# Designing a nanobody against a LysR family regulator

The target is a LysR family transcriptional regulator from Lactobacillaceae, possibly just one domain of it.

Target sequence: MNLRHLVFFKELARTQHMSQAAENLGISQPSLSYAIKKLEEELHVPLFEPDGRNIRLTNLGETYLKYVTVALNNLDAGDELLSQLVNPNTGHINLGERKISCVNA

Starting nanobody, numbered sequentially along the chain: QVQLQESGGGLVQAGGSLRLSCAGSGRTYRIRAWAWFRQAPGKEREFVSSIDKNSGSTVYRDSVKGRFTIARDNAANAVYLQMNSLKPEDTAVYYCAAKRLFSAFDYWGQGTQVTVSS

Computed backbone of the complex, before any changes:
Amino acid sequence: MNLRHLVFFKELARTQHMSQAAENLGISQPSLSYAIKKLEEELHVPLFEPDGRNIRLTNLGETYLKYVTVALNNLDAGDELLSQLVNPNTGHINLGERKISCVNA
Amino acid sequence: QVQLQESGGGLVQAGGSLRLSCAGSGRTYRIRAWAWFRQAPGKEREFVSSIDKNSGSTVYRDSVKGRFTIARDNAANAVYLQMNSLKPEDTAVYYCAAKRLFSAFDYWGQGTQVTVSS
């Protein structure tokens, strides 16, 4: 499972427009299309379906998006926490409005 | 809650240069990459360049390679775009953007106008 493909999936799910999602991700539209195809192949289900010239989430895509959103949010929260913890002069841990200052080692 | 503010736009003759600046404020520790996008009148917004905050790795749209240079200043929470050999086709509103590690570019500035006259 490629985490970049999950990021691409989430953005395509939000915009439901291939070209707009590719722009917001900073990638080419063929790269986005390829990543979504590979993700659907790995999961063995369609996440999107045609909607005229655009696309839309399938019911399975909507279900999967809930879990992808939580997973990516948790990974971003962890990254932010580590960034705060390794700043010894101004580092603060955002754990329910409490601060933990770090000392420069 | 990251706020981005561009500056440095203006009017310049073809062949000229401009340097755009973007200052980040708020929770800037969230930023993992910076980018510049542009939108010409009647066209969709398009990617111009990006830089990874930690590695400094850069990506450029083919049409600007060799003419534009993106650079970041992590201490200042800022990103810059040096634009050389400007062409009328480069005329657009230029937007600063930023992303977290596992997201699309979802923090955006207000934009700064760049106009290249022939």
């Amino acid at each position: 499972m490629n985490l970049r493909h999950l990021v691409f999936f989430k953005e395509l799910a939000r915009t439901q427009h291939m070209s707009q999602a590719a722009e917001n991700l900073g990638i080419s539209q063929p790269s986005l299309s390829y990543a979504i195809k590979k993700l659907e192949e790995e999961l063995h289900v369609p996440l999107f379906e045609p909607d005229g010239r655009n696309i839309r989430l399938t019911n399975l895509g909507e279900t999967y998006l809930k879990y992808v959103t939580v997973a990516l949010n948790n990974l971003d929260a962890g990254d932010e926490l580590l960034s705060q913890l390794v700043n010894p002069n101004t580092g603060h841990i955002n754990l329910g409005e409490r601060k933990i200052s770090c000392v420069n080692a | 809650q990251v706020q981005l503010q561009e500056s440095g736009g203006g009017l310049v003759q073809a062949g000229g240069s401009l340097r755009l600046s973007c200052a980040g404020s708020g929770r800037t520790y969230r930023i993992r990459a910076w980018a510049w996008f542009r939108q010409a009148p009647g066209k969709e917004r398009e990617f111009v360049s990006s830089i990874d905050k930690n590695s400094g790795s850069t990506v450029y749209r083919d049409s600007v390679k060799g003419r534009f240079t993106i650079a970041r200043d992590n201490a200042a929470n800022a990103v810059y775009l040096q634009m050389n050999s400007l062409k009328p086709e480069d005329t657009a509103v230029y937007y600063c953007a930023a992303k977290r590690l596992f997201s699309a570019f979802d923090y955006w500035g207000q934009g700064t106008q760049v106009t290249v006259s022939s």

All structures and binding effects described here are inferred by computation, not observed in experiments.

## CDR1 and CDR3 along the target helices

The first variant, Y29G+R32K, is predicted to fall far short of the incumbent, which for now is the starting design. In CDR1, binder Tyr29 lies against target Glu80 and Gln84 and hydrogen bonds to the latter, whereas glycine only grazes target Ser83. Lys32 fails to keep Arg32's salt bridge to target Asp79, although binder Arg30 picks that residue up. Either loss could matter.

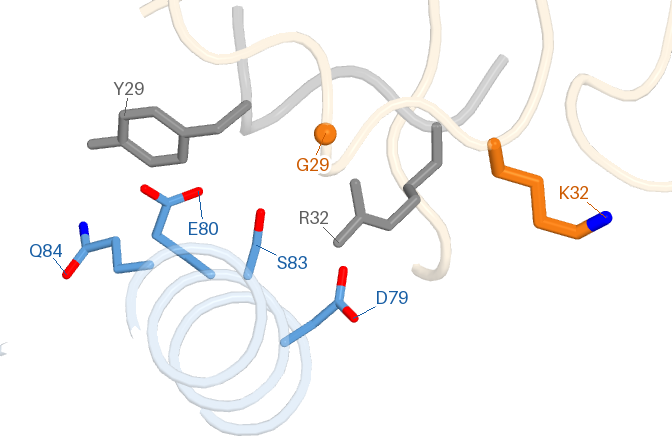
Y29G+R32K near target Asp79, Glu80, Ser83 and Gln84, with old side chains in gray, new ones in orange and target residues in blue. Dashes in these pictures mark polar contacts in a single prediction; the text counts only contacts that most of the models share.

On this prediction, R32E+F105L would make binding weaker. Reversing the charge at binder position 32 trades a salt bridge with target Asp79 for one with target Arg4. In CDR3, Leu105 keeps Phe105's backbone hydrogen bond to target Asn24, but rests on that residue instead of Leu25. The pose shifts, and the binder loses its hydrogen bonds to target Gln84 and Glu23, which may outweigh the new contacts.

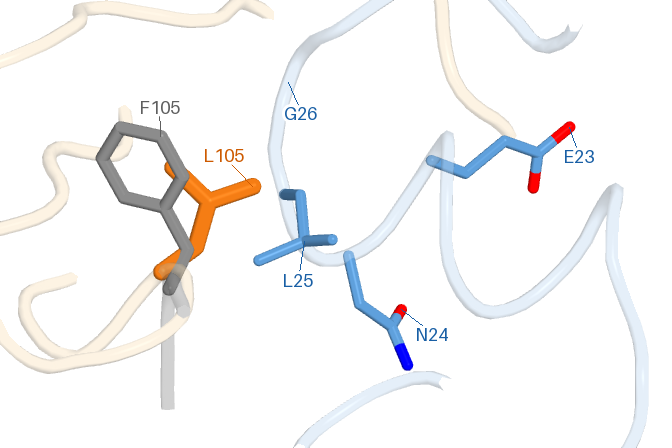
F105L beside target Glu23, Asn24, Leu25 and Gly26.

With F102L+A104I, the binder likely ranks below the incumbent. Binder Phe102 sits against target Leu3, Leu75 and Asp76, with a backbone hydrogen bond to Asp76. Leucine still finds hydrophobic partners in target Leu3, Val7, Leu72 and Leu75, but lets go of Asp76. Binder Ala104 nestles against target Glu11, Asn24 and Leu25, while the bulkier isoleucine makes only glancing contact, perhaps because it fits poorly.

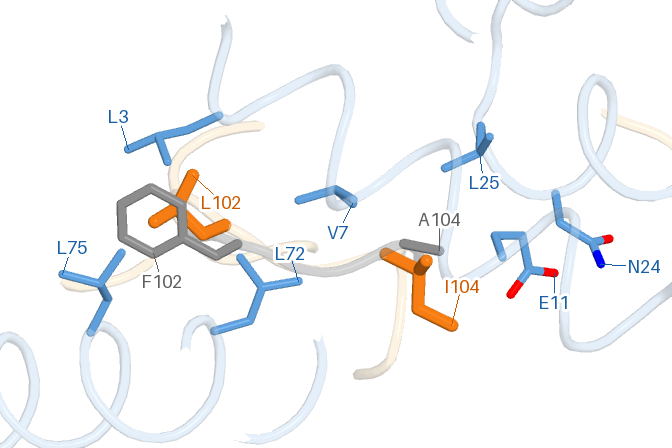
F102L+A104I among target Leu3, Val7, Glu11, Asn24, Leu25, Leu72 and Leu75.

The thing to know about Y29R+L101R is that it is predicted to strengthen the interaction. Binder Leu101 merely leans on target Asp79, whereas arginine forms a salt bridge with it as binder Arg32 loses its own. Arg29 leaves target Glu80 and Gln84 to pack against and hydrogen bond with Ser83. The binder's framework Arg61 also gains a salt bridge to target Glu23. Extra positive charge plausibly suits this acidic surface, though neither mutation can claim the gain alone. Both carry forward into the new incumbent.

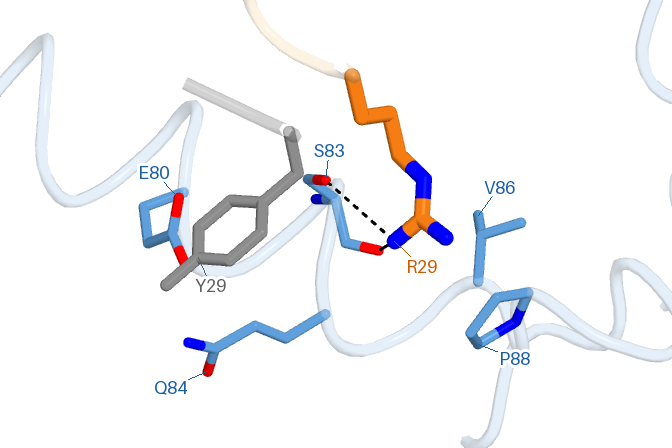
Y29R near target Glu80, Ser83 and Gln84.

## The far end of CDR3, near target Asn24

The interaction made by the S103I+F105H variant is expected to lose a great deal of strength against the incumbent. Binder Ser103 only brushes target Val7, and isoleucine adds packing on target Asp76. His105 hydrogen bonds to the backbone of target Asn24, but lacks Phe105's backbone-to-backbone bond and its packing on Leu25. Binder Phe47 and Ala104 also lose their holds on target Glu23 and Glu11, so loosening at this end may be the cost.

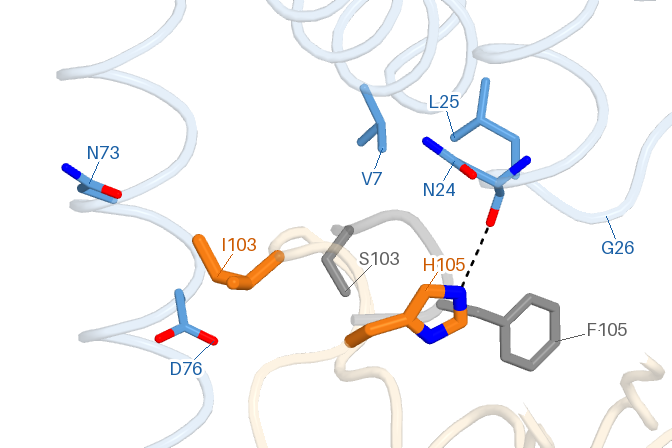
S103I+F105H with target Val7, Asn24, Leu25 and Asp76.

For A104V+F105P, the binding outlook is likely very negative. No reliable pose emerges, so there are no new contacts to compare with binder Ala104's on target Glu11 and Leu25, or Phe105's on Asn24 and Leu25. Proline is a reasonable suspect, since it restricts the backbone and has no amide hydrogen to donate, but this pair does not isolate it.

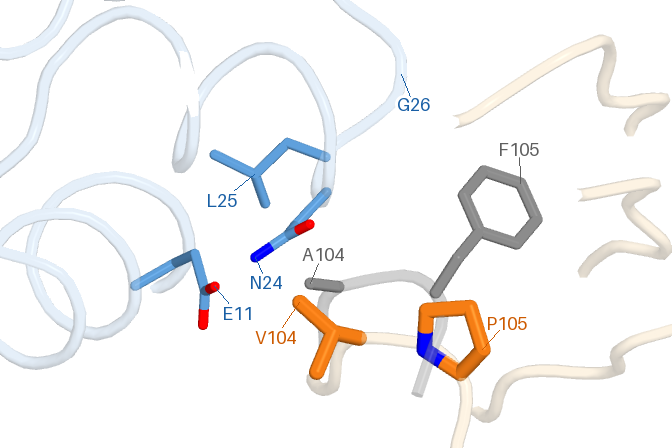
A104V+F105P beside target Glu11, Asn24 and Leu25.

## The acidic stretch from target Asp76 to Glu80

Next is R27S+R101Y, which is predicted to underperform the incumbent by a wide margin. Binder Arg27 forms a salt bridge with target Glu80, and Arg101 does the same with Asp79. Neither neutral replacement keeps a steady contact, and binder Arg61's bridge to target Glu23 goes too. Lost charge pairing is the likely explanation.

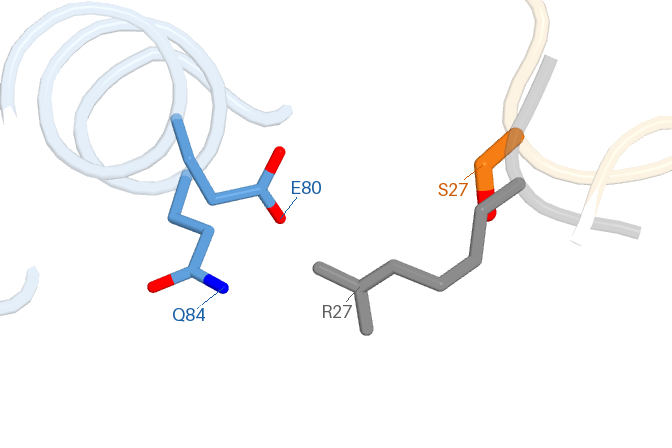
R27S near target Glu80 and Gln84.

By the same kind of prediction, R100H+R101H would make binding much weaker. These CDR3 arginines pair with target Asp76 and Asp79. Histidine is shorter and mostly uncharged at neutral pH, and it preserves neither salt bridge: binder His100 just skims target Asp76, and His101 hardly reaches target Val7.

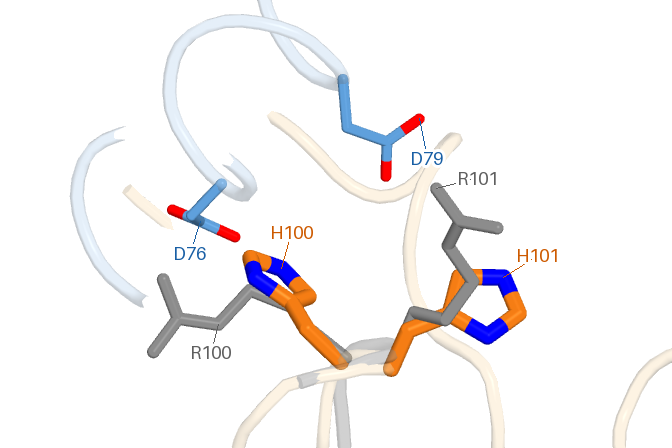
R100H+R101H opposite target Asp76 and Asp79.

With R32K+S103M, the binder likely ranks above the incumbent. Binder position 32 has no steady contact now, as either arginine or lysine. Met103 replaces serine's faint touch on target Val7 with packing against Leu72, Asn73 and Asp76, as a long, flexible side chain can. That is the more visible explanation, although it is not tested alone. The gain comes despite binder Phe105 losing its backbone bond to target Asn24, so that bond appears dispensable here. This variant becomes the incumbent.

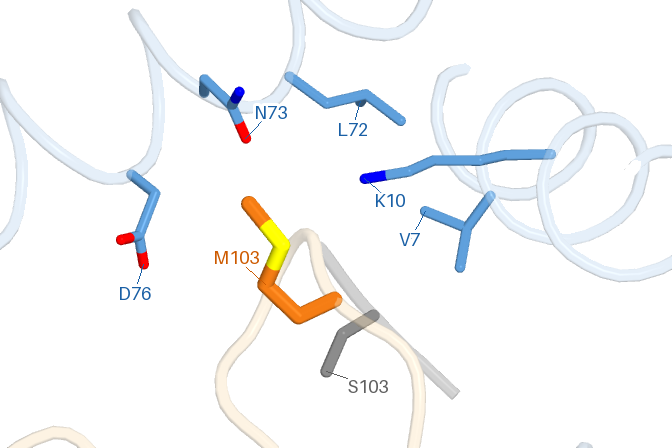
S103M among target Val7, Leu72, Asn73 and Asp76.

The main point about R27S+F102Y is that it is expected to weaken the interaction. Binder Ser27 again gives up the salt bridge to target Glu80. Phe102 contacts target Leu3, Leu75 and Asp79, while tyrosine keeps Leu75, adds Leu72 and drops the others. Its hydroxyl may be a poor match for this leucine-rich patch, but the missing charge could equally account for the result.

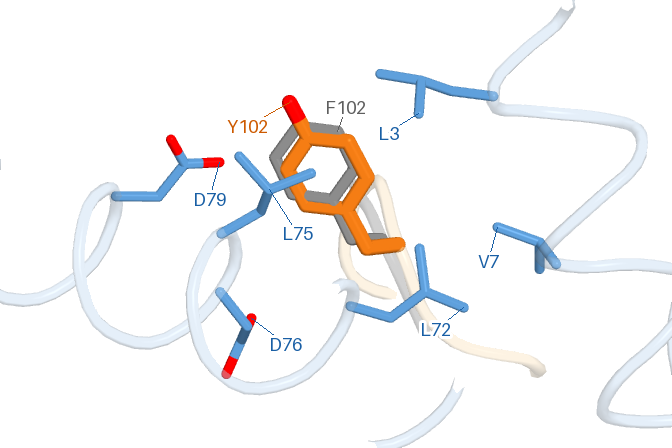
F102Y with target Leu3, Leu72, Leu75 and Asp79.

## Contacts across both loops

The R30Y+A104Q variant is predicted to lose much of the incumbent's binding strength, and it yields no trustworthy pose. In the incumbent, binder Arg30 forms salt bridges to target Asp76 and Glu80 and lies against Asp79, Glu80 and Ser83. Tyrosine cannot supply that charge. Binder Ala104 has only light contact with target Val7 and Glu11, so Arg30 looks like the greater loss, though glutamine might also crowd its site.

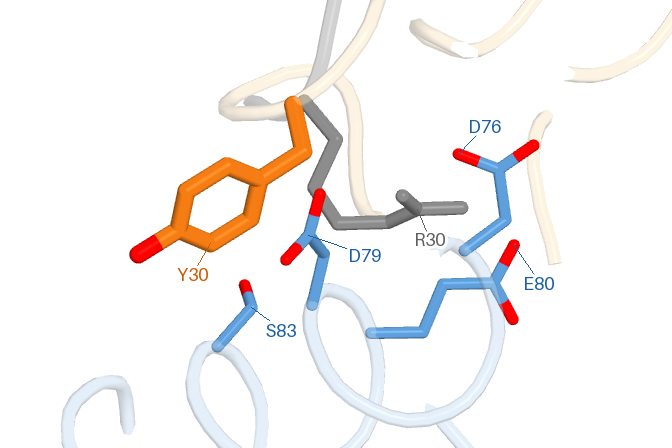
R30Y facing target Asp76, Asp79, Glu80 and Ser83.

The binding outlook for R27L+R100Q is likely strongly negative. The mutations remove the charges that pair binder Arg27 with target Glu80 and binder Arg100 with target Asp76. Glutamine can still hydrogen bond, but neither it nor leucine can form a salt bridge. The complex cannot be placed with confidence, so this explanation rests on the old contacts alone.

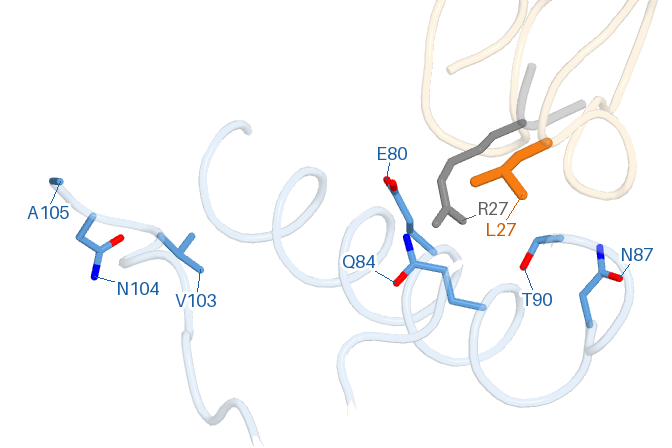
R27L near target Glu80 and Gln84.

Then comes A104V+F105Y, predicted to outperform the incumbent. Binder Val104 packs against target Glu11, which alanine only grazes, and binder Phe102 regains target Leu72. Tyr105 touches target Asn24 and Leu25 as lightly as phenylalanine does, so the contacts reveal no role for its hydroxyl. A modestly larger side chain at 104 may fill the space better. Valine's presence here also points toward proline as the earlier problem, although the background has changed. Both mutations join the incumbent.

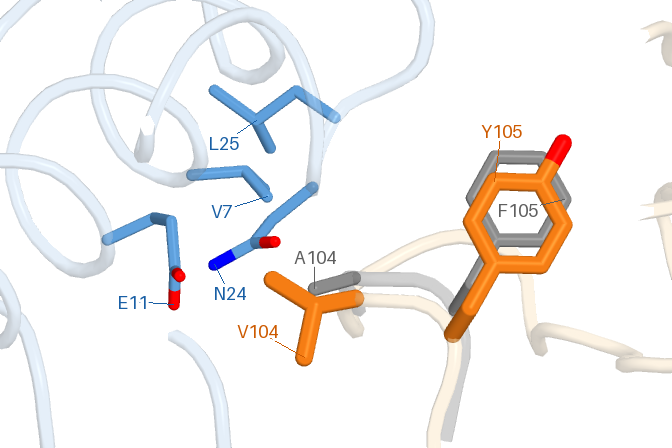
A104V+F105Y beside target Val7, Glu11, Asn24 and Leu25.

Going by the prediction, R30Y+R101F would make binding far weaker. Neutral aromatics replace the binder arginines that pair with target Asp76 and Glu80 (Arg30) and with Asp79 (Arg101). No dependable pose results, which fits the idea that bulk cannot stand in for charge on this helix.

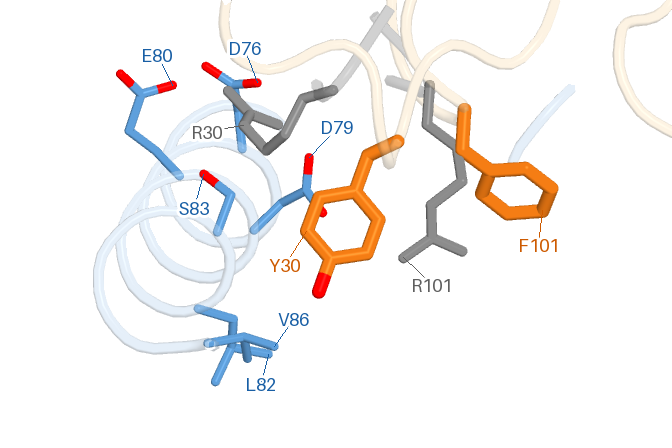
R30Y+R101F facing target Asp76, Asp79, Glu80 and Ser83.

## CDR2 and CDR3

With N54S+D106S, the binder likely ranks alongside the incumbent. Neither binder position 54 in CDR2 nor 106 in CDR3 holds a steady target contact before or after mutation. Removing Asp106's negative charge brings no clear benefit, suggesting that where a charge sits matters more than the net total. The incumbent stays.

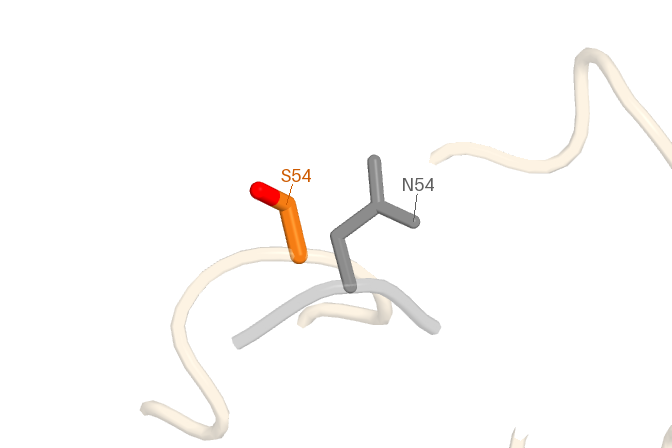
N54S, with no target residue close enough to draw.

What matters about R101F+M103S is that it is predicted to weaken the interaction sharply. Binder Phe101 retains only a slight touch on target Asp79 in place of the salt bridge. Ser103 gives up methionine's packing on target Asp76 and scarcely reaches Val7. Binder Arg30 also loses its bridge to target Glu80, so the damage appears to spread to CDR1.

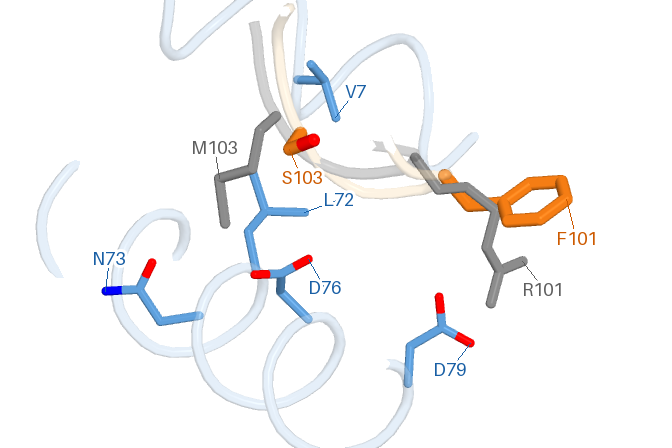
R101F+M103S with target Val7, Leu72, Asn73, Asp76 and Asp79.

## What this target wants from a binder

The best design overall carries Y29R+R32K+L101R+S103M+A104V+F105Y. It is predicted to bind far better than the starting nanobody, with a confidently modelled interface.

Final sequence: QVQLQESGGGLVQAGGSLRLSCAGSGRTRRIKAWAWFRQAPGKEREFVSSIDKNSGSTVYRDSVKGRFTIARDNAANAVYLQMNSLKPEDTAVYYCAAKRRFMVYDYWGQGTQVTVSS

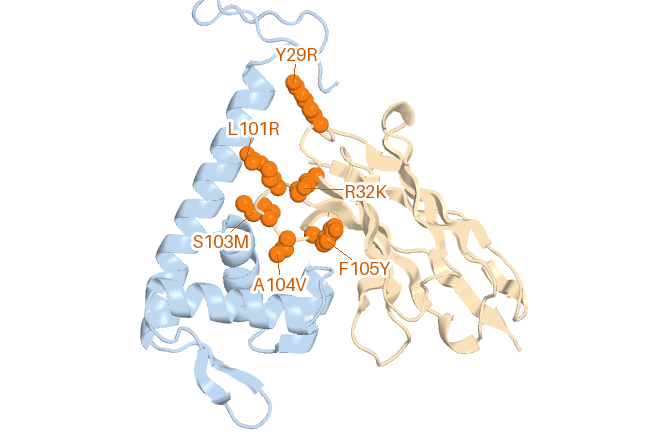
The whole final complex, with the target in pale blue, the binder in pale orange and side chains that differ from the start as orange spheres.

Above all, the predictions favor arginines facing the target's acidic helix. Binder Arg27 pairs with target Glu80, Arg30 with Asp76 and Glu80, Arg100 with Asp76, and Arg101 with Asp79. Every variant that replaces one of these fares worse, though always with another mutation present.

Beside those charges, they favor nonpolar packing: binder Phe102 against target Leu3, Leu72, Leu75 and Asp79, a flexible Met103 against Asp76, and a compact Val104 against Glu11. The framework contributes too, with binder Phe37 on target Asn24, Phe47 on Glu23 and Gly26, and Arg61 in a salt bridge with Glu23. Binder position 105 does best with phenylalanine or tyrosine despite its light final contact, while positions 54 and 106 appear to tolerate serine.

The predictions argue against neutral or aromatic substitutes for the paired arginines. More tentatively, since the mutations come in pairs, they also disfavor glycine at binder position 29, glutamate at 32, leucine or tyrosine at 102, side chains larger than valine at 104, and leucine, histidine or proline at 105.